# Minibinder variants against a SnoaL-like domain-containing protein

The target is a SnoaL-like domain-containing protein from Gammaproteobacteria.

Target sequence: MNNQGKQQDFAHVTAVIDKYFEGIHNGDVALLAEIFHPDAWLKVPLQRRNLKQWLADVKERSVPAQLGLPYAYRVLSVEVIHHQAMVKAYCPLFDFIYIDFLGLLKEHGRWRIVNKMYVDVKSAHIENE

Starting binder: KIRIVKVPVRGPRELADDAFAQYRKEFGNDDDAFDLDDPDFSILVEDEYAKDGEPFYYVTFRLN

Structure prediction before any mutation:
Amino acid sequence: MNNQGKQQDFAHVTAVIDKYFEGIHNGDVALLAEIFHPDAWLKVPLQRRNLKQWLADVKERSVPAQLGLPYAYRVLSVEVIHHQAMVKAYCPLFDFIYIDFLGLLKEHGRWRIVNKMYVDVKSAHIENE
Amino acid sequence: KIRIVKVPVRGPRELADDAFAQYRKEFGNDDDAFDLDDPDFSILVEDEYAKDGEPFYYVTFRLN
């Protein structure tokens, strides 16, 4: 009977990802702040940024939409298990091709990104761990 | 137990609706239809390597 709960969770997760693509494409730090948890971290090997640092970087960099860059972001995978979700996304951004690994949690009825790991696959021929 | 549907790649907003509509179309009248309240499920993007085809998603509904 309550299939709407699982469909609703899946739809809410994919809606967050839609806003994520919109936010990065338009440099929309207010939208990004809405869909990320305040305690979120962004991580690559040897570097961690909290949300405040990352949003400042987004604000200071060029805006893909203003540069006329293509809106070419895609979901590669979504997995939702109860109150947790993992999303893999294809994000060609500037001269990079990122694969993003986004972790989301549902808290107080609201899905937000709490973790972003990523790699630029154009320059990721580094043989280091 | 798994069930898999194919849906077109249209964008994130459409993905959830397309996935569940296709599931209901293919399995919604089966005697063995899943209780969708229960499952973990995941979505995988199939490469656009299909001959002359549009890209599509496989959407896997999995019951443990």
């Amino acid at each position: 009977m309550n299939n709407q709960g699982k469909q609703q969770d899946f739809a809410h997760v994919t809606a967050v990802i839609d806003k994520y693509f919109e936010g990065i494409h338009n440099g929309d730090v207010a939208l990004l702040a809405e869909i990320f948890h305040p305690d979120a971290w962004l991580k690559v090997p040897l570097q961690r940024r909290n949300l405040k640092q990352w949003l400042a970087d987004v604000k200071e960099r060029s805006v893909p939409a203003q540069l006329g860059l293509p809106y070419a972001y895609r979901v590669l995978s979504v997995e939702v298990i109860h109150h947790q979700a993992m999303v893999k996304a294809y994000c060609p951004l500037f001269d990079f091709i990122y694969i993003d690994f986004l972790g989301l949690l549902k808290e107080h009825g609201r899905w937000r990104i709490v973790n972003k790991m990523y790699v630029d696959v154009k320059s990721a021929h580094i043989e280091n761990e | 137990k798994i069930r898999i549907v194919k849906v077109p790649v249209r964008g994130p907003r459409e993905l959830a609706d397309d996935a569940f509509a296709q599931y209901r179309k293919e399995f919604g009248n089966d005697d063995d239809a899943f209780d969708l309240d229960d499952p973990d499920f995941s979505i995988l993007v199939e490469d656009e390597y299909a001959k002359d085809g549009e890209p599509f998603y496989y959407v896997t509904f999995r019951l443990n």

All structures and outcomes here are computed rather than measured, and real binding may differ.

## V45D and E48W

If the starting binder takes on V45D and E48W, its complex is predicted to form far less readily. In the binder's second strand, V45 grazes target L76 and S77, while E48 has no lasting contact. The variant cannot be placed reliably. Aspartate is a poor strand former, which may contribute, but the two mutations cannot be judged separately.

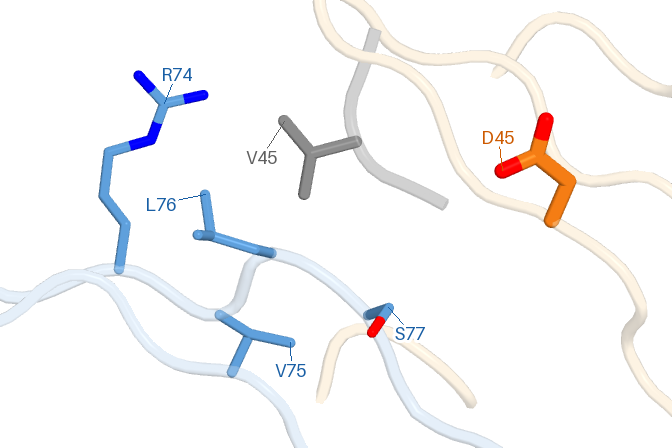
V45D overlaid on the earlier pose by target R74, V75, L76 and S77, with the old side chain gray, the new orange and target residues blue. In every panel, a dashed line is a polar contact in that particular model; the description keeps to bonds found in a majority of the models.

## Y57F

Introduce Y57F and predicted binding declines steeply. Y57, in the binder's third strand, rests against target V75 and hydrogen-bonds to its backbone. Phenylalanine keeps the ring and lacks only the hydroxyl, yet no dependable pose remains, suggesting that this bond anchors the starting binder.

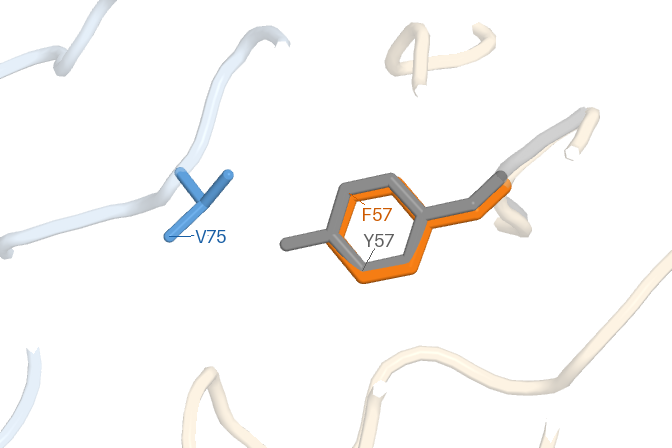
Y57F overlaid on the earlier pose beside target V75.

## F20L and V45W

F20L with V45W: modelled binding deteriorates sharply versus the running best. F20, in the binder's first helix, lies against target Q7 and F10, and binder V45 skims target L76 and S77. The variant's placement is uncertain. Tryptophan may crowd the strand edge, though the smaller leucine could also matter.

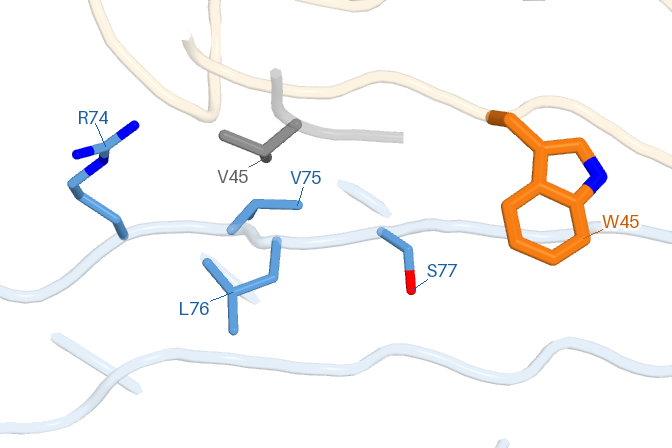
V45W overlaid on the earlier pose near target R74, V75, L76 and S77.

## F41W and I43Q

In silico, the F41W and I43Q variant's affinity falls far below the running best. Binder F41 meets target K6 from a loop, and binder I43 meets target F10 from the second strand. No convincing complex survives the change. Extra bulk at 41 or a polar amide beside the aromatic F10 could be responsible.

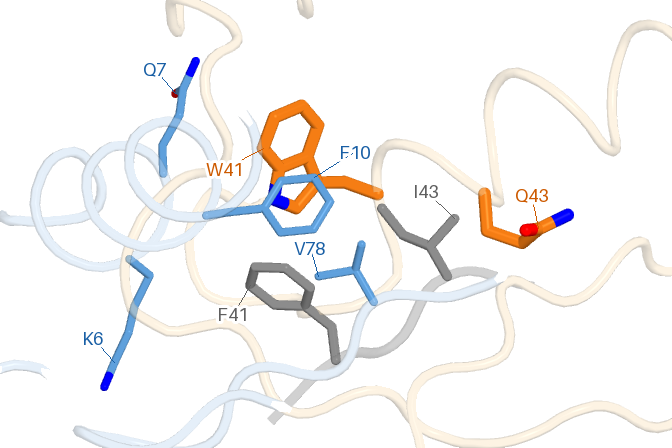
F41W and I43Q overlaid on the earlier pose with target K6, Q7, F10 and V78.

## F41L

Here's what F41L does to this binder: it greatly raises predicted affinity. Leucine keeps the contact with target K6, while binder D37 now reaches target G5 and binder I43 also meets K6. A smaller hydrophobic side chain plausibly lets the loop and strand settle closer. This variant becomes the running best.

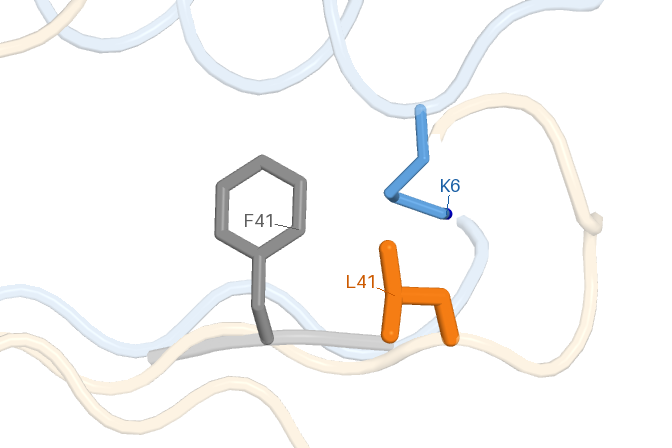
F41L beside target K6, with the old binder overlaid on the new pose.

## R13F

If the binder undergoes R13F, its complex is expected to form less readily. R13, in the first helix, lies against target D18, which phenylalanine only brushes. A large nonpolar ring is probably a poor partner for that carboxylate.

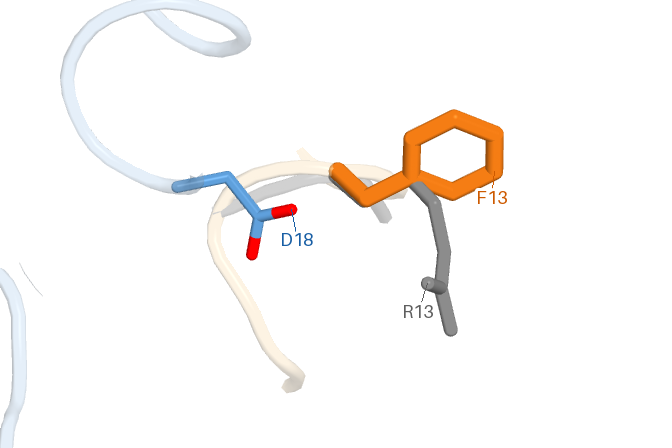
R13F beside target D18.

## L15R

Introduce L15R and the result is a large decline in computed binding. The binder's helical L15 nestles against target F10 and T14, whereas the arginine variant finds no reliable pose. The likely cost is placing a long, charged side chain in a largely hydrophobic contact.

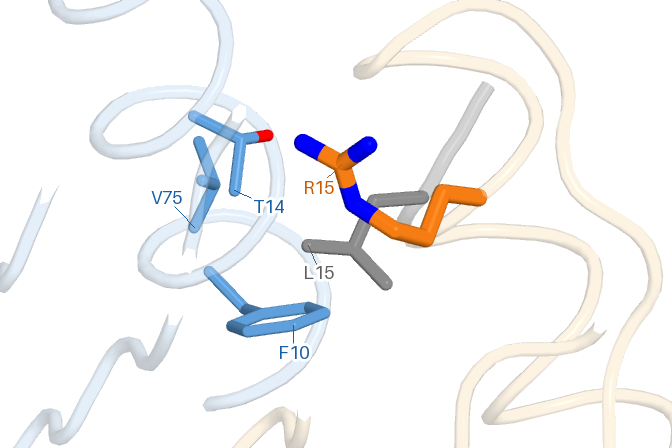
L15R with target F10, T14 and V75.

## A16G and F20Y

A16G with F20Y: predicted binding is far weaker than in the running best. Binder position 16 gives up target F10 and A11 for a glancing touch on Q7, and position 20 keeps Q7 but trades F10 for N3. The pose shifts, with binder D37 and D38 gaining contacts near the target's N-terminus as binder P12 loses its packing against T14, I17 and D18. Either helix-loosening glycine or the added hydroxyl could drive this.

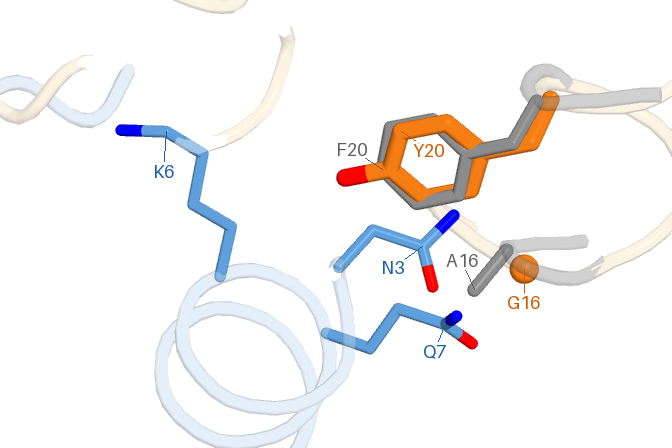
A16G and F20Y near target N3, K6 and Q7, with the old binder overlaid on the new pose.

## L44F and Y49Q

In silico, the L44F and Y49Q variant's affinity declines relative to the running best. Both positions lie in the binder's second strand. Phenylalanine meets target E79 as leucine does, but glutamine drops tyrosine's faint contact with target R74, and binder S42 loses target I81. Either mutation might loosen the strand's fit.

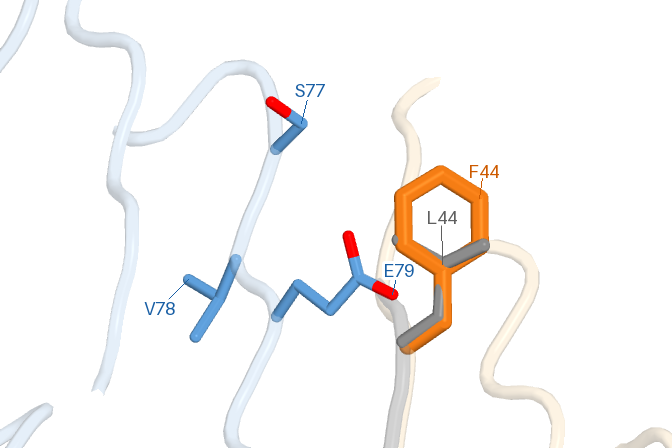
L44F with target S77, V78 and E79.

## V45A and Y58R

Here's what V45A and Y58R do together: they raise modelled affinity. In the running best, binder V45 sits against target F10 and V78 and shares a backbone hydrogen bond with V78. Alanine keeps only that bond. Position 58, in the third strand, has no persistent target contact before or after. The contacts do not explain the gain, and both mutations carry forward.

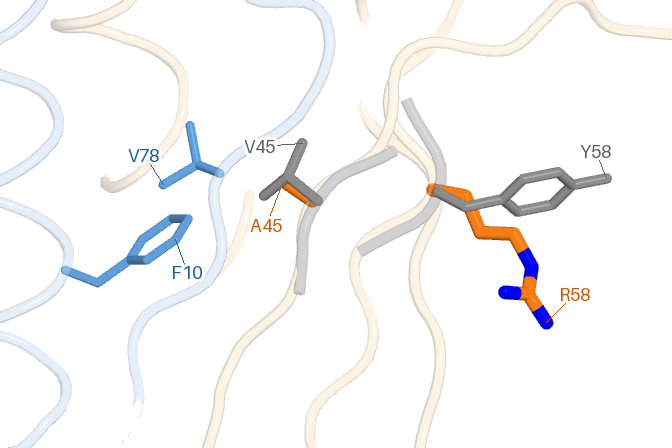
V45A and Y58R, shown with target F10 and V78.

## R13V and K51D

If the binder takes on R13V and K51D, its complex is predicted to form more readily. Valine still touches target D18 but gives up the salt bridge R13 makes in the running best, so that charge pair appears dispensable. Binder loop position 51 stays off the target, while nearby Y49 gains a hydrogen bond to target R74. Neither mutation can be credited alone, and both join the running best.

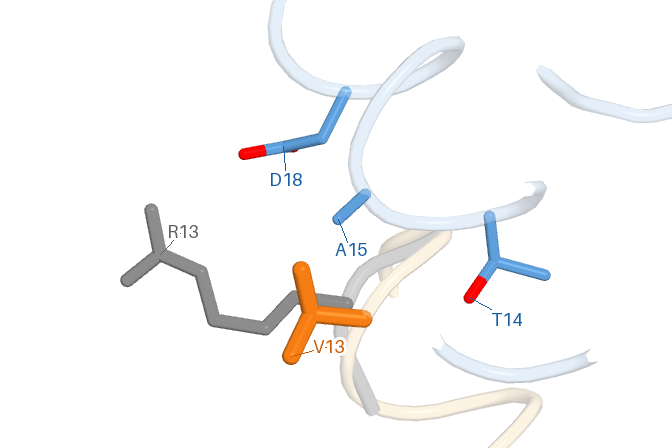
R13V with target T14, A15 and D18.

## L36Q and A45I

Introduce L36Q and A45I and expected binding drops sharply. Binder loop residue L36 holds target Q7 through packing and a backbone hydrogen bond, whereas glutamine merely grazes K6 and Q7. Isoleucine keeps the strand bond and adds contacts with target F10 and V78, but binder L15 moves from F10 to T14, and binder A16 loses T14. Crowding around F10 and a loosened loop are both plausible causes.

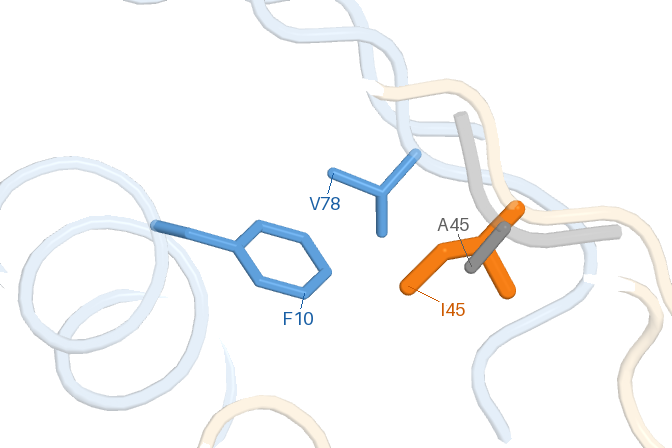
A45I with target F10 and V78.

## P39D and I43V

P39D with I43V: computed binding holds about steady, and neither is kept. Binder loop position 39 bonds to target H82 through its backbone, which aspartate can also do. Valine loses target K6 but retains F10 and the backbone bond to V80, perhaps the more important contacts. Elsewhere, binder F20 gains target K6, while binder P12 loses I17 and L36 loses its bond to Q7.

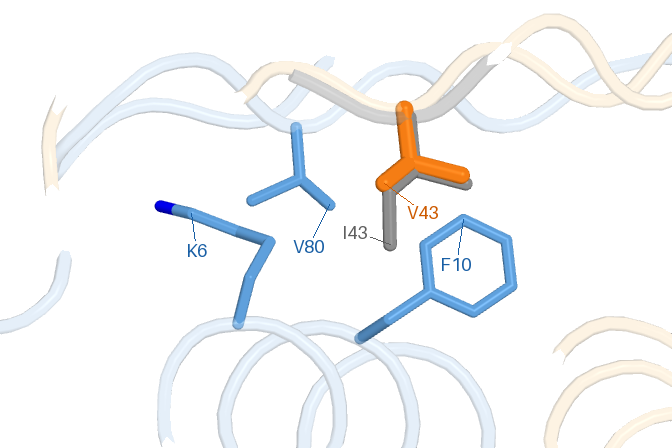
I43V with target K6, F10 and V80.

## F20Q and D47F

In silico, the F20Q and D47F variant's affinity is on par with the running best, which stays in place. Glutamine keeps target Q7 but loses F10. In the binder's second strand, phenylalanine replaces D47's salt bridge to target R74 with packing and preserves the contacts with L76, backbone bond included. Binder Y49 loses its bond to R74, while binder A45 picks up F10 and A16 bonds to Q7. Gains and losses may cancel.

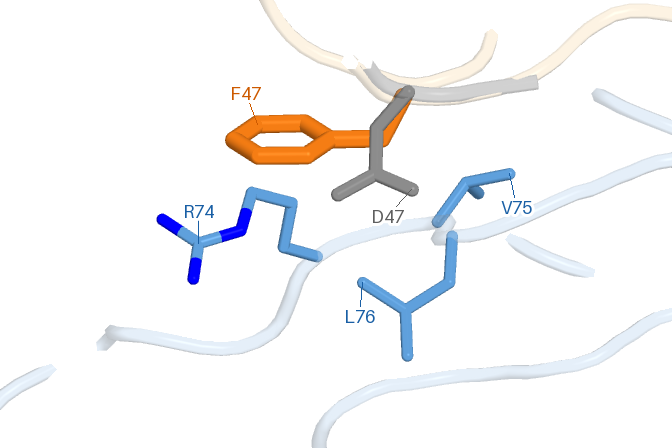
D47F with target R74, V75 and L76.

## V9Q

Here's what V9Q does: it leaves predicted affinity essentially unchanged. This binder loop position switches from packing against target R74 to hydrogen-bonding with it. Arginine offers both a hydrocarbon stem and a polar tip, which may explain why either serves. V9 stays.

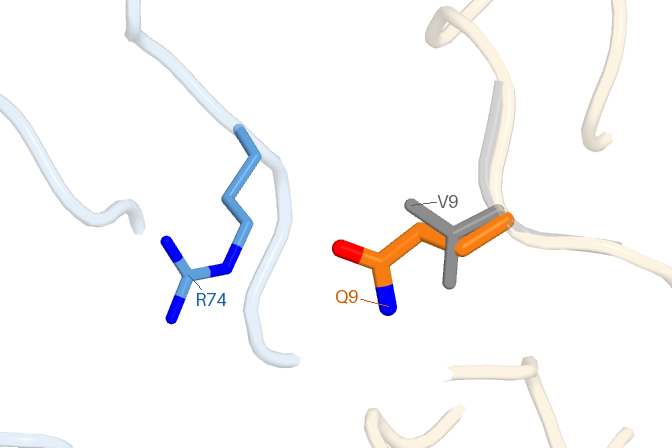
V9Q beside target R74.

## F20V

If the binder undergoes F20V, its complex is expected to form about as readily. Valine loses target F10 and only skims Q7, while binder D37 gains a hydrogen bond to Q7. The ring at 20 therefore seems optional in this background, although the running best retains it.

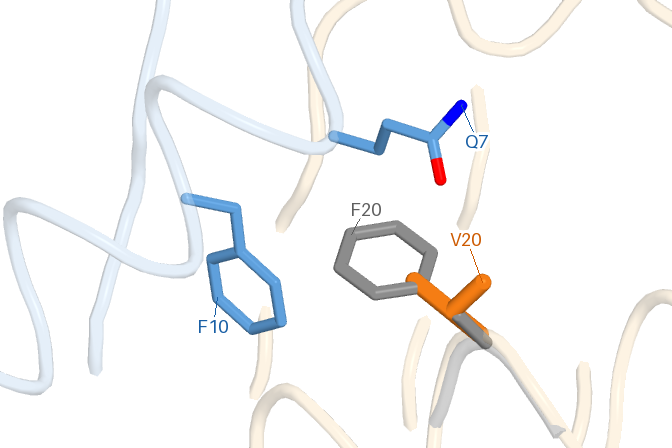
F20V with target Q7 and F10.

## L44K

Introduce L44K and there is no real shift in modelled binding. Lysine lies against target E79 just as leucine does. Despite the opposite charges, no salt bridge appears, and the mutation is not kept.

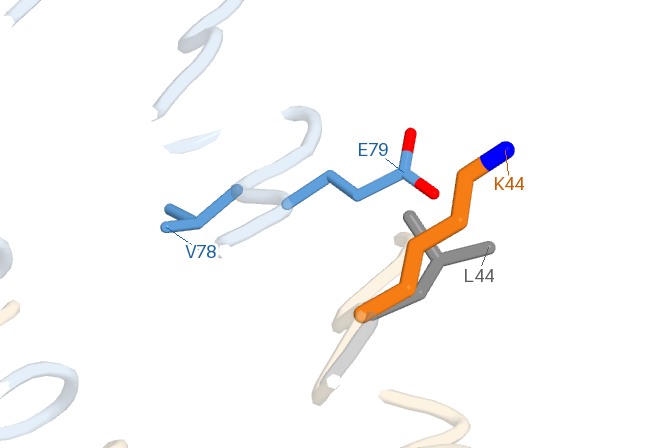
L44K with target V78 and E79.

## A16L

A16L: predicted binding deteriorates greatly versus the running best. Binder A16 fits against target F10, A11 and T14. Leucine keeps the first two but loses T14, and binder P12 loses its backbone hydrogen bond to that threonine. The larger side chain probably wedges the helices apart.

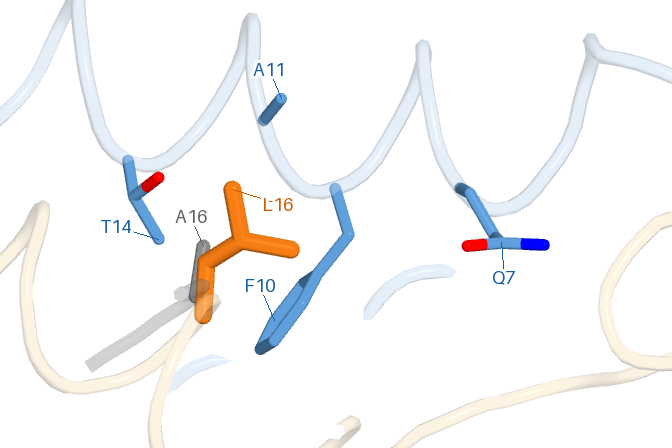
A16L with target Q7, F10, A11 and T14.

## The overall best and what this target wants

The best design carries R13V, F41L, V45A, K51D and Y58R, and is predicted to bind far better than the starting binder.

Final sequence: KIRIVKVPVRGPVELADDAFAQYRKEFGNDDDAFDLDDPDLSILAEDEYADDGEPFYRVTFRLN

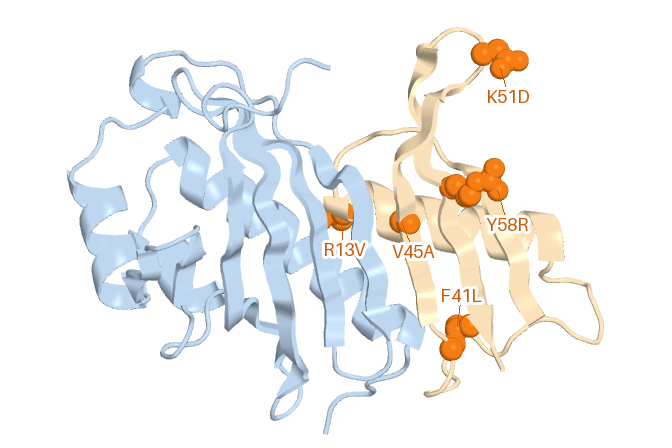
The final complex, with the target pale blue, the binder pale orange and side chains that differ from the start as orange spheres.

The predictions favor a binder helix seated closely on the target's helix. Binder P12 covers target T14, I17, D18, F21 and V75, while hydrophobic L15 and small A16 meet F10. Arginine at 15 and leucine at 16 are strongly disfavored. Opposite target D18, position 13 accepts valine or arginine, but phenylalanine fares worse.

They also favor strand pairing, with binder positions 43, 45 and 47 making backbone bonds to target V80, V78 and L76. Isoleucine or valine suits 43, and alanine suits 45. Variants with glutamine at 43, or aspartate, tryptophan or isoleucine at 45, fare much worse, though each carries a second mutation. The same caveat applies to glycine at 16 and glutamine at 36.

Finally, the predictions prefer leucine to phenylalanine at binder position 41, beside target K6, and tyrosine at 57 for its bond to the target's V75 backbone. Binder positions 9, 20 and 44 each tolerate a quite different side chain, with no predicted gain.